Scientist: The surface this minibinder covers is a patchwork of helix, strands and loops, bearing histidines, basic side chains and some hydrophobic ones. It belongs to a bacterial EndoU nuclease domain-containing protein from Bacillota.

The target, possibly one domain of that protein: MVASGVTAKGLNGIEAEVNKLAKAPKGIDGVTEGVGNLAEDVGKVVETSYGKSSLIELKNTDNFMDSTIEHIFEGNVRRGKAGGYHYECIKDTAGNIVNGTEVLINDLGVYKAQVEVNGIPKSGNGGYSTFFPKEKSPQDVIDSINEAYNNKVFVVGSKNSYIGISNNGLEIEMYINNNGKIISAFPKE

The starting binder, 67 residues long: MKYKSFDEFVDAYPEEMAVWVLEQYLKEVAGVDSDTKLSDEEIDALFEKNYDALVKYVEENEKNKKQ

Folding the sequences together gives this model.
Amino acid sequence: MVASGVTAKGLNGIEAEVNKLAKAPKGIDGVTEGVGNLAEDVGKVVETSYGKSSLIELKNTDNFMDSTIEHIFEGNVRRGKAGGYHYECIKDTAGNIVNGTEVLINDLGVYKAQVEVNGIPKSGNGGYSTFFPKEKSPQDVIDSINEAYNNKVFVVGSKNSYIGISNNGLEIEMYINNNGKIISAFPKE
Amino acid sequence: MKYKSFDEFVDAYPEEMAVWVLEQYLKEVAGVDSDTKLSDEEIDALFEKNYDALVKYVEENEKNKKQ
């Protein structure tokens, strides 16, 4: 599990949290570090935390509207309503998870949690977003969405949504405009 | 007419097709560039002007994509 008997590195400053030790790309998920919660080993999990510059460096984004990147990775507020925010591991984003609300959804590491964007709780769906697995880098998220986009099918009976599947089996739901650009994408629960 | 305002229109749709997605569709039917930022008042005016096209786009698009 931990792999290597030591955990954690790359921690958040408060870290120590003990070390979650190994950075081998483990797919084990758990509550990511909440500060006081030291969920070793299960969590595997030294979680890599990226700077916002990683968003500027993303490649292969031709299928996305530019504003969609912000919607997925930071969230946004329109008309007083917070929306988006589907990847947790970038520092200093407008979106944040509400501590203690994370729930694992599946074995691939998809989870959900309540979200705020700039302090405004997401409305609807109990305030929850679904999140890409923490083991993915921001570029891995883009790549997974592109994989799903290449096999997407319309969801019969839906209000204009599509589902595709990444190479490792992650189901991703998308809204797409008439020019074929992704407006929103997130893991299907 | 079925929806008295853009906010009411948004409230009729799934949360994942939230206000942000529906604003993008509104811009598309109104011929406004997707990168153009609009105030809430401008969105409301576009909604009134493009009501039939937006509702048709969202609801008829759903029907036309039956695979």

Colleague: Every structure and outcome here is a model's prediction, not a measurement, and real binding may differ.

Scientist: What do the binder changes M17D, V19S, W20F and K65F do?

Colleague: Computed binding holds level, so the starting design stays. In the loop before helix 2, D17 trades methionine's contacts with the target's K159 and Y175 for hydrogen bonds to H71, H86, S184 and the G84 backbone, plus a salt bridge to K122. F20 keeps the tryptophan's partners, but S19 and F65 lose touch with the target. Gains and losses may cancel.

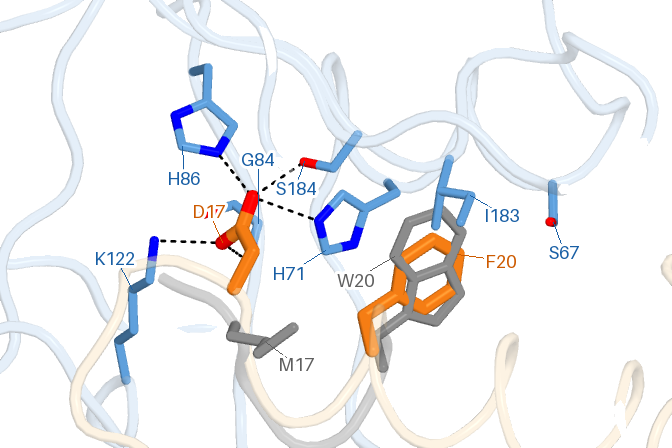
M17D and W20F near target H71, H86 and K122, with old side chains gray, new ones orange and target residues blue. The close-ups each come from a single predicted structure, whose polar contacts are dashed; a bond that most other predictions lack is treated as absent in the text.

Scientist: And F6Q, N61H and Q67W?

Colleague: That mutant badly underperforms in silico and cannot be placed reliably. The binder's F6 originally rests against target R79 and its N61 hydrogen-bonds to N160, while Q67 only grazes V156. No single change can be blamed.

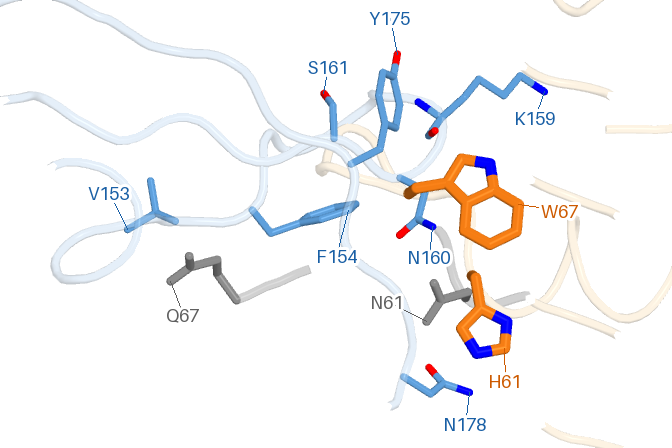
Q67W and N61H overlaid on the earlier pose, near target F154, K159 and N160.

Scientist: What about M17D, V19I and Y25R?

Colleague: Computed binding goes up, making this the best design so far. D17 again forms its polar network. On helix 2, I19 lies against the target's R79 and K81, and R25 gives up tyrosine's contact with I183 while hydrogen-bonding to the N160 and I176 backbones. A carboxylate plausibly suits the histidines and lysine around D17, though the three changes share the credit.

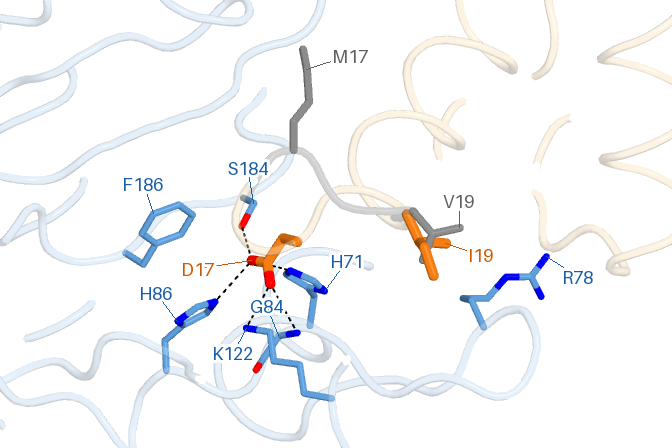
M17D and V19I, with target H71, R78, H86 and K122.

Scientist: From there, what does E62L do?

Colleague: It makes little difference in silico and is dropped. On helix 3, leucine extends glutamate's contact with target S158 to G157 and K159. This polar loop may offer a hydrophobic side chain little reward.

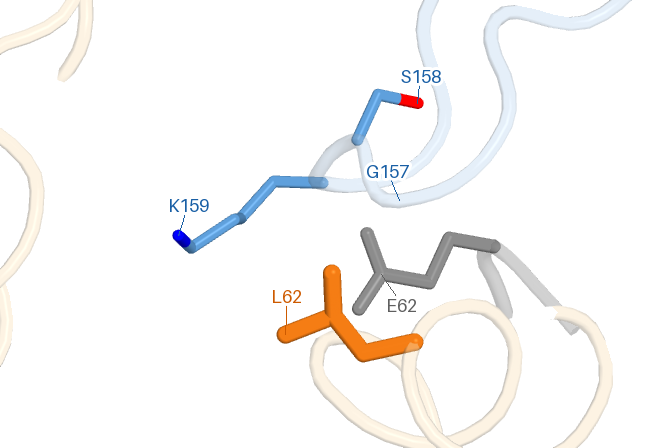
E62L beside target G157, S158 and K159.

Scientist: How do S34A, D40Y and Q67L fare?

Colleague: They underperform in silico. A34 still touches target M65, and position 67 stays off the interface. On helix 3, Y40 keeps contact with target R79 but loses aspartate's salt bridge to R78, suggesting that the charge matters.

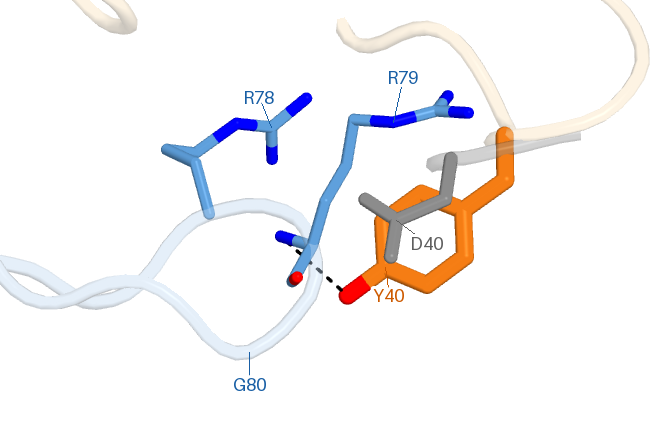
D40Y beside target R78, R79 and G80.

Scientist: What happens with D17M, I19V, R25F and D35E?

Colleague: Computed binding goes down, and the binder sits differently. M17 leaves the histidines for the target's K159, N160 and Y175, V19 only brushes the surface, and neither F25 nor E35 holds a contact. Methionine and phenylalanine cannot replace the hydrogen bonds of D17 and R25, which probably contributes.

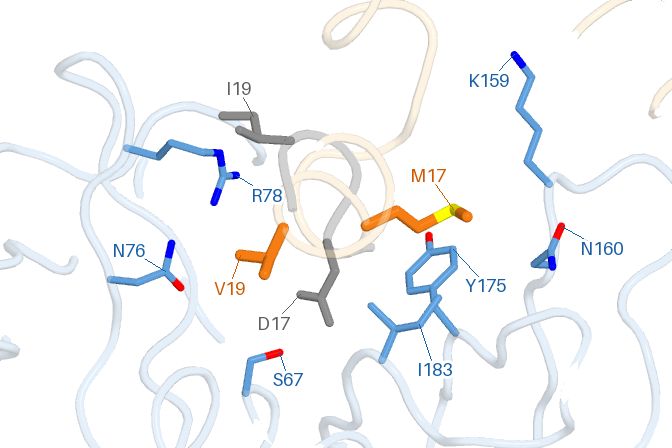
D17M and I19V, with target R78, K159, N160 and Y175.

Scientist: And D7L, E15D and D44Y?

Colleague: This mutant underperforms the best design so far in silico. D15 keeps its contact with target K159, but positions 7 and 44, on helices 1 and 3, both lose salt bridges to target R79. A new bridge from the binder's E23 apparently does not compensate.

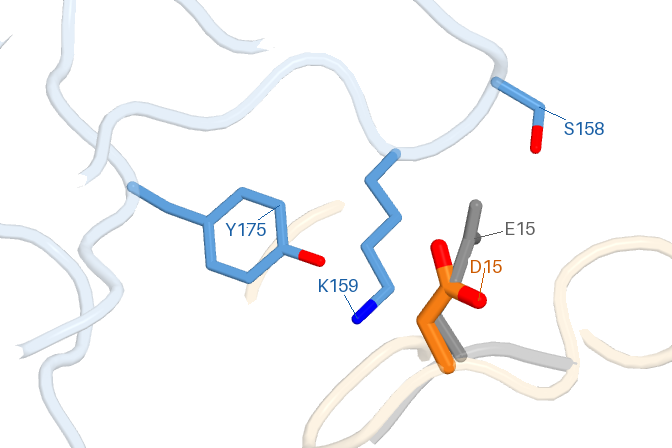
E15D near target S158, K159 and Y175.

Scientist: What does S34G do?

Colleague: It outperforms in silico and is carried forward. Serine in this binder loop lies against target M65, whereas glycine hardly reaches it. The contacts do not explain the gain, though glycine's backbone freedom might let the loop settle better.

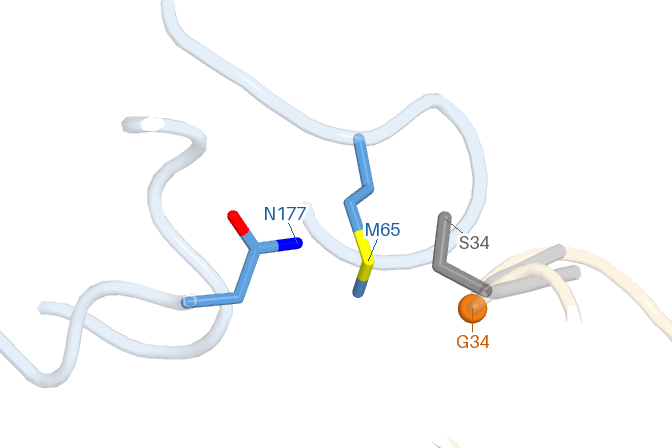
S34G, with target M65 and N177.

Scientist: How about Y13F, W20F and D35E?

Colleague: Computed binding falls. F13 still touches target K159, but F20 loses tryptophan's packing against S67 and I183 and its hydrogen bond to the I183 backbone. E35 loses a bond to the target's S67 side chain, and binder E16 loses its bonds to T130. Phenylalanine's lack of a ring NH is one possible cause.

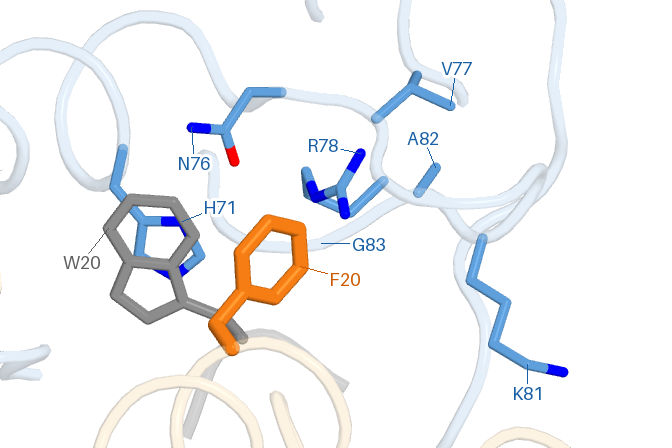
W20F among target H71, N76, V77, R78 and G83.

Scientist: What comes of E16D, E23Q, Q24M and G34K?

Colleague: Computed binding drops steeply. The binder's loop residue E16 hydrogen-bonds to target H86, N125 and T130. Aspartate, one carbon shorter, loses those bonds while keeping the K122 salt bridge. Neutral Q23 gives up the bridge to target R78, while M24 and K34 touch M65. Lost reach and lost charge may both count.

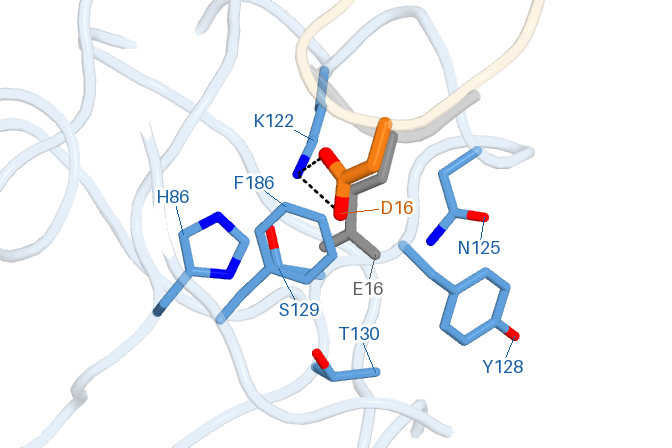
E16D, with target H86, K122, N125 and T130.

Scientist: And Q24K alone?

Colleague: It underperforms in silico. On helix 2, lysine keeps glutamine's contacts with target M65 and I183 and adds a hydrogen bond to S67, while binder L38 loses its backbone bond to target R78. These contacts give no clear explanation.

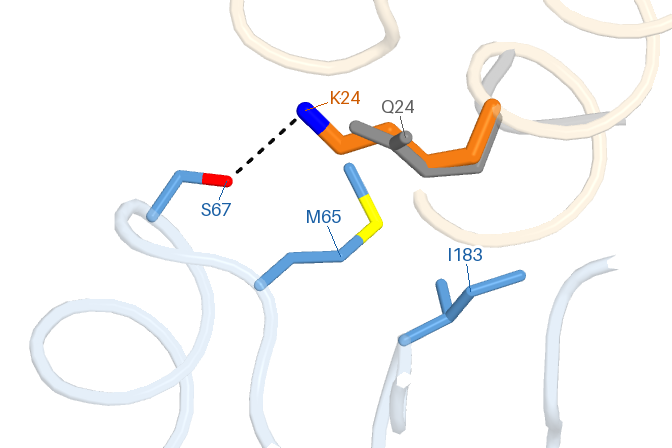
Q24K beside target M65, S67 and I183.

Scientist: What about V32I?

Colleague: Computed binding is essentially unchanged, so valine stays. Neither side chain makes lasting contact with the target from this loop.

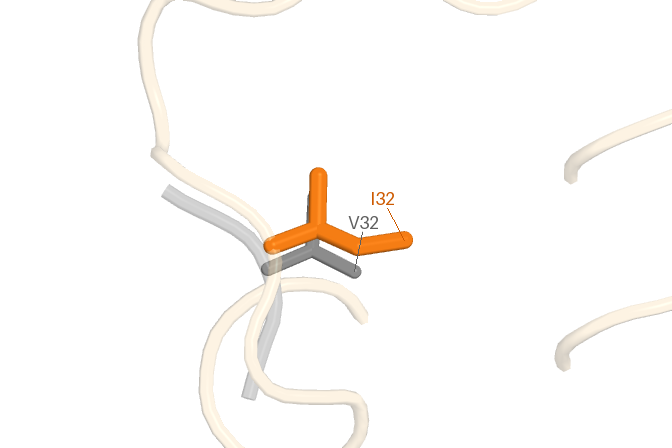
V32I, with no target residue near enough to draw.

Scientist: How do D7P, D17A and E28N turn out?

Colleague: They underperform by a wide margin in silico, leaving no dependable pose. Proline removes the charge that pairs with target R79 and may disturb helix 1. Alanine cannot sustain D17's network, and N28 may fall short of the target's N178 backbone. Any of these could contribute.

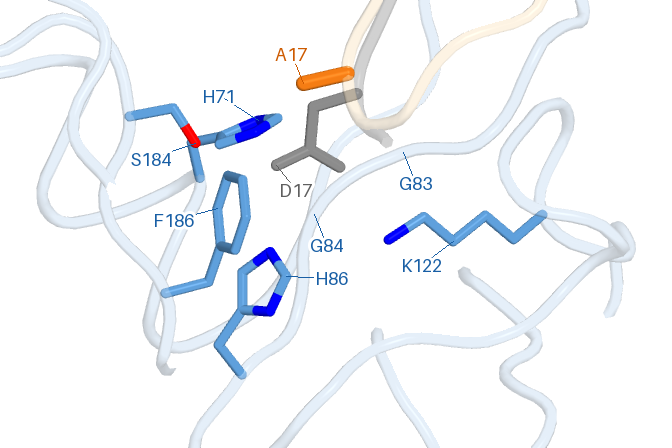
D17A, with target H71, H86, K122 and S184.

Scientist: And D7Y, D17Y and Y57I?

Colleague: Computed binding goes down and the pose shifts. Y17 bonds to the target's S158 backbone instead of the histidine site, where it is probably too bulky. Y7 touches target R79 without a salt bridge, and I57 loses a backbone hydrogen bond to N160.

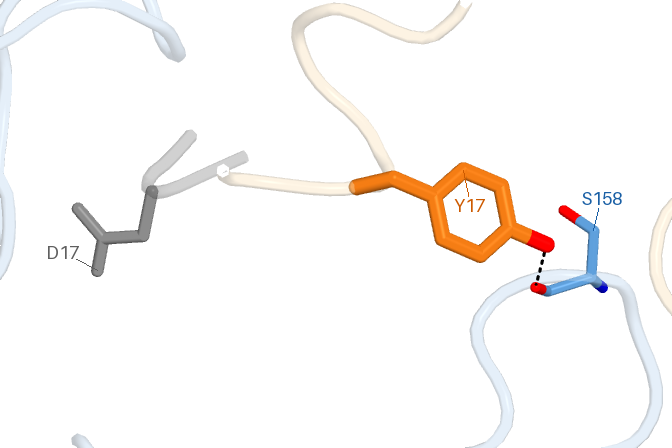
D17Y beside target S158.

Scientist: What do F6L, E16D, D35A and D44N do?

Colleague: They send computed binding sharply down. D16 again lacks glutamate's hydrogen bonds, and A35 lets go of target D66 and S67. At target R79, L6 scarcely makes contact and N44 offers a hydrogen bond in place of a salt bridge. Several anchors seem to weaken together.

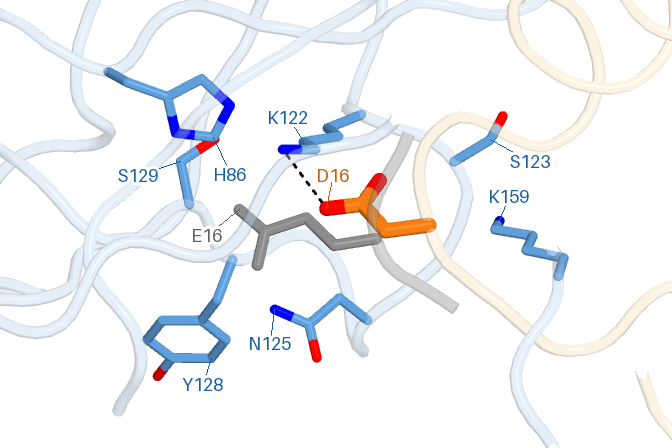
E16D near target H86, K122, N125 and S129.

Scientist: How about Y13W, E23K and L38F?

Colleague: The mutant severely underperforms in silico, and its placement is uncertain. E23K puts a positive charge where glutamate pairs with target R78, so repulsion is plausible. The larger loop residues might also disturb Y13's contact with target K159 or L38's backbone bond to R78.

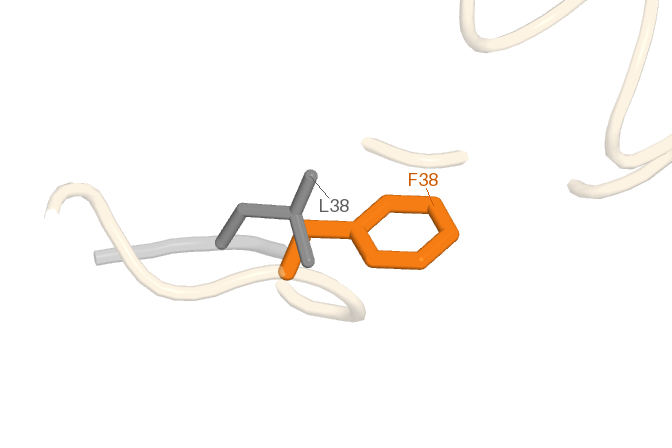
L38F overlaid on the earlier pose, with no target residue close enough to show.

Scientist: And I19V, E28F, L54F and E59K?

Colleague: Computed binding goes far down, with no trustworthy pose to inspect. I19V trims a side chain lying against target R79 and K81, and E28F removes a polar group beside N177 and N178. Binder L54 and E59 have no stable target contacts beforehand, so any effect there may act through helix 3.

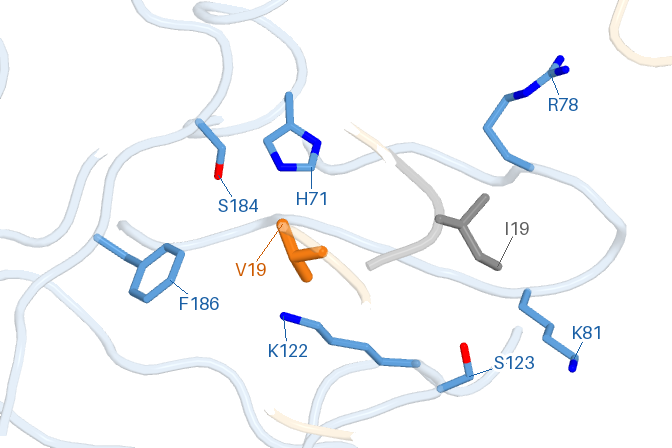
I19V overlaid on the earlier pose, with target H71, R78 and K81.

Scientist: What about M1Q, L22K, Q24K and K27M?

Colleague: This mutant outperforms in silico and is kept. K24 touches target M65 and I183 as glutamine does, while positions 1, 22 and 27 stay off the interface. Binder E28 gains packing against target N178, and E16 loses it against N125. Since Q24K alone lowers computed binding, its companions presumably matter, but the contacts do not show how.

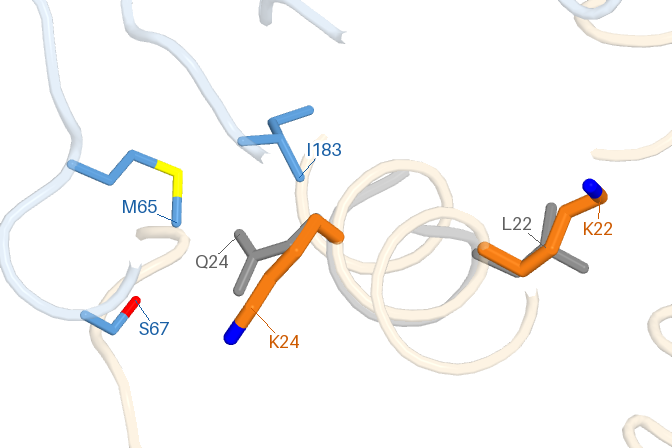
Q24K and L22K, with target M65, S67 and I183.

Scientist: Which design is best overall?

Colleague: That one, which far outperforms the start in silico and has a confidently predicted interface. It carries M1Q, M17D, V19I, L22K, Q24K, Y25R, K27M and S34G.

Its sequence: QKYKSFDEFVDAYPEEDAIWVKEKRLMEVAGVDGDTKLSDEEIDALFEKNYDALVKYVEENEKNKKQ

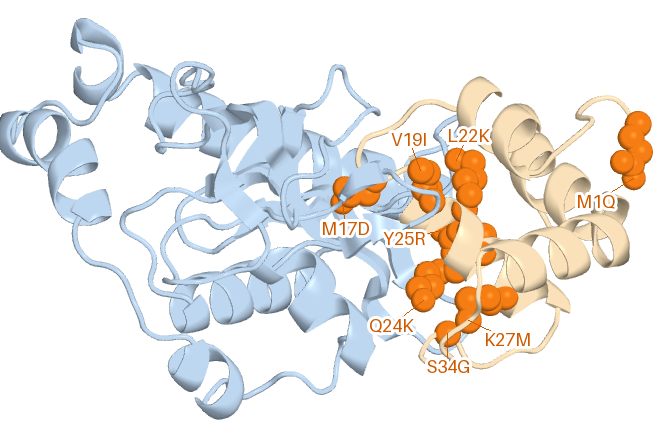
The final complex, with the target pale blue, the binder pale orange and side chains that differ from the start as orange spheres.

Scientist: So what does this target want from a binder?

Colleague: The predictions favor an acidic pair in the binder's loop: glutamate at 16, long enough to reach target T130, and aspartate at 17 for H71, H86, S184 and K122. On helix 2, they favor isoleucine at 19 against target R79 and K81, tryptophan at 20 against H71 and I183, and arginine at 25 and glutamate at 28 for bonds to the target's backbone. Binder acids at 7, 23, 40 and 44 pair with target R78 and R79, and glycine is preferred at 34, beside the D35 that bonds to target S67.

Most of these preferences are inferred from combined changes. With that caution, the predictions argue against shortening E16, putting hydrophobic or bulky residues at 17, and removing or reversing the negative charges that face the target's arginines.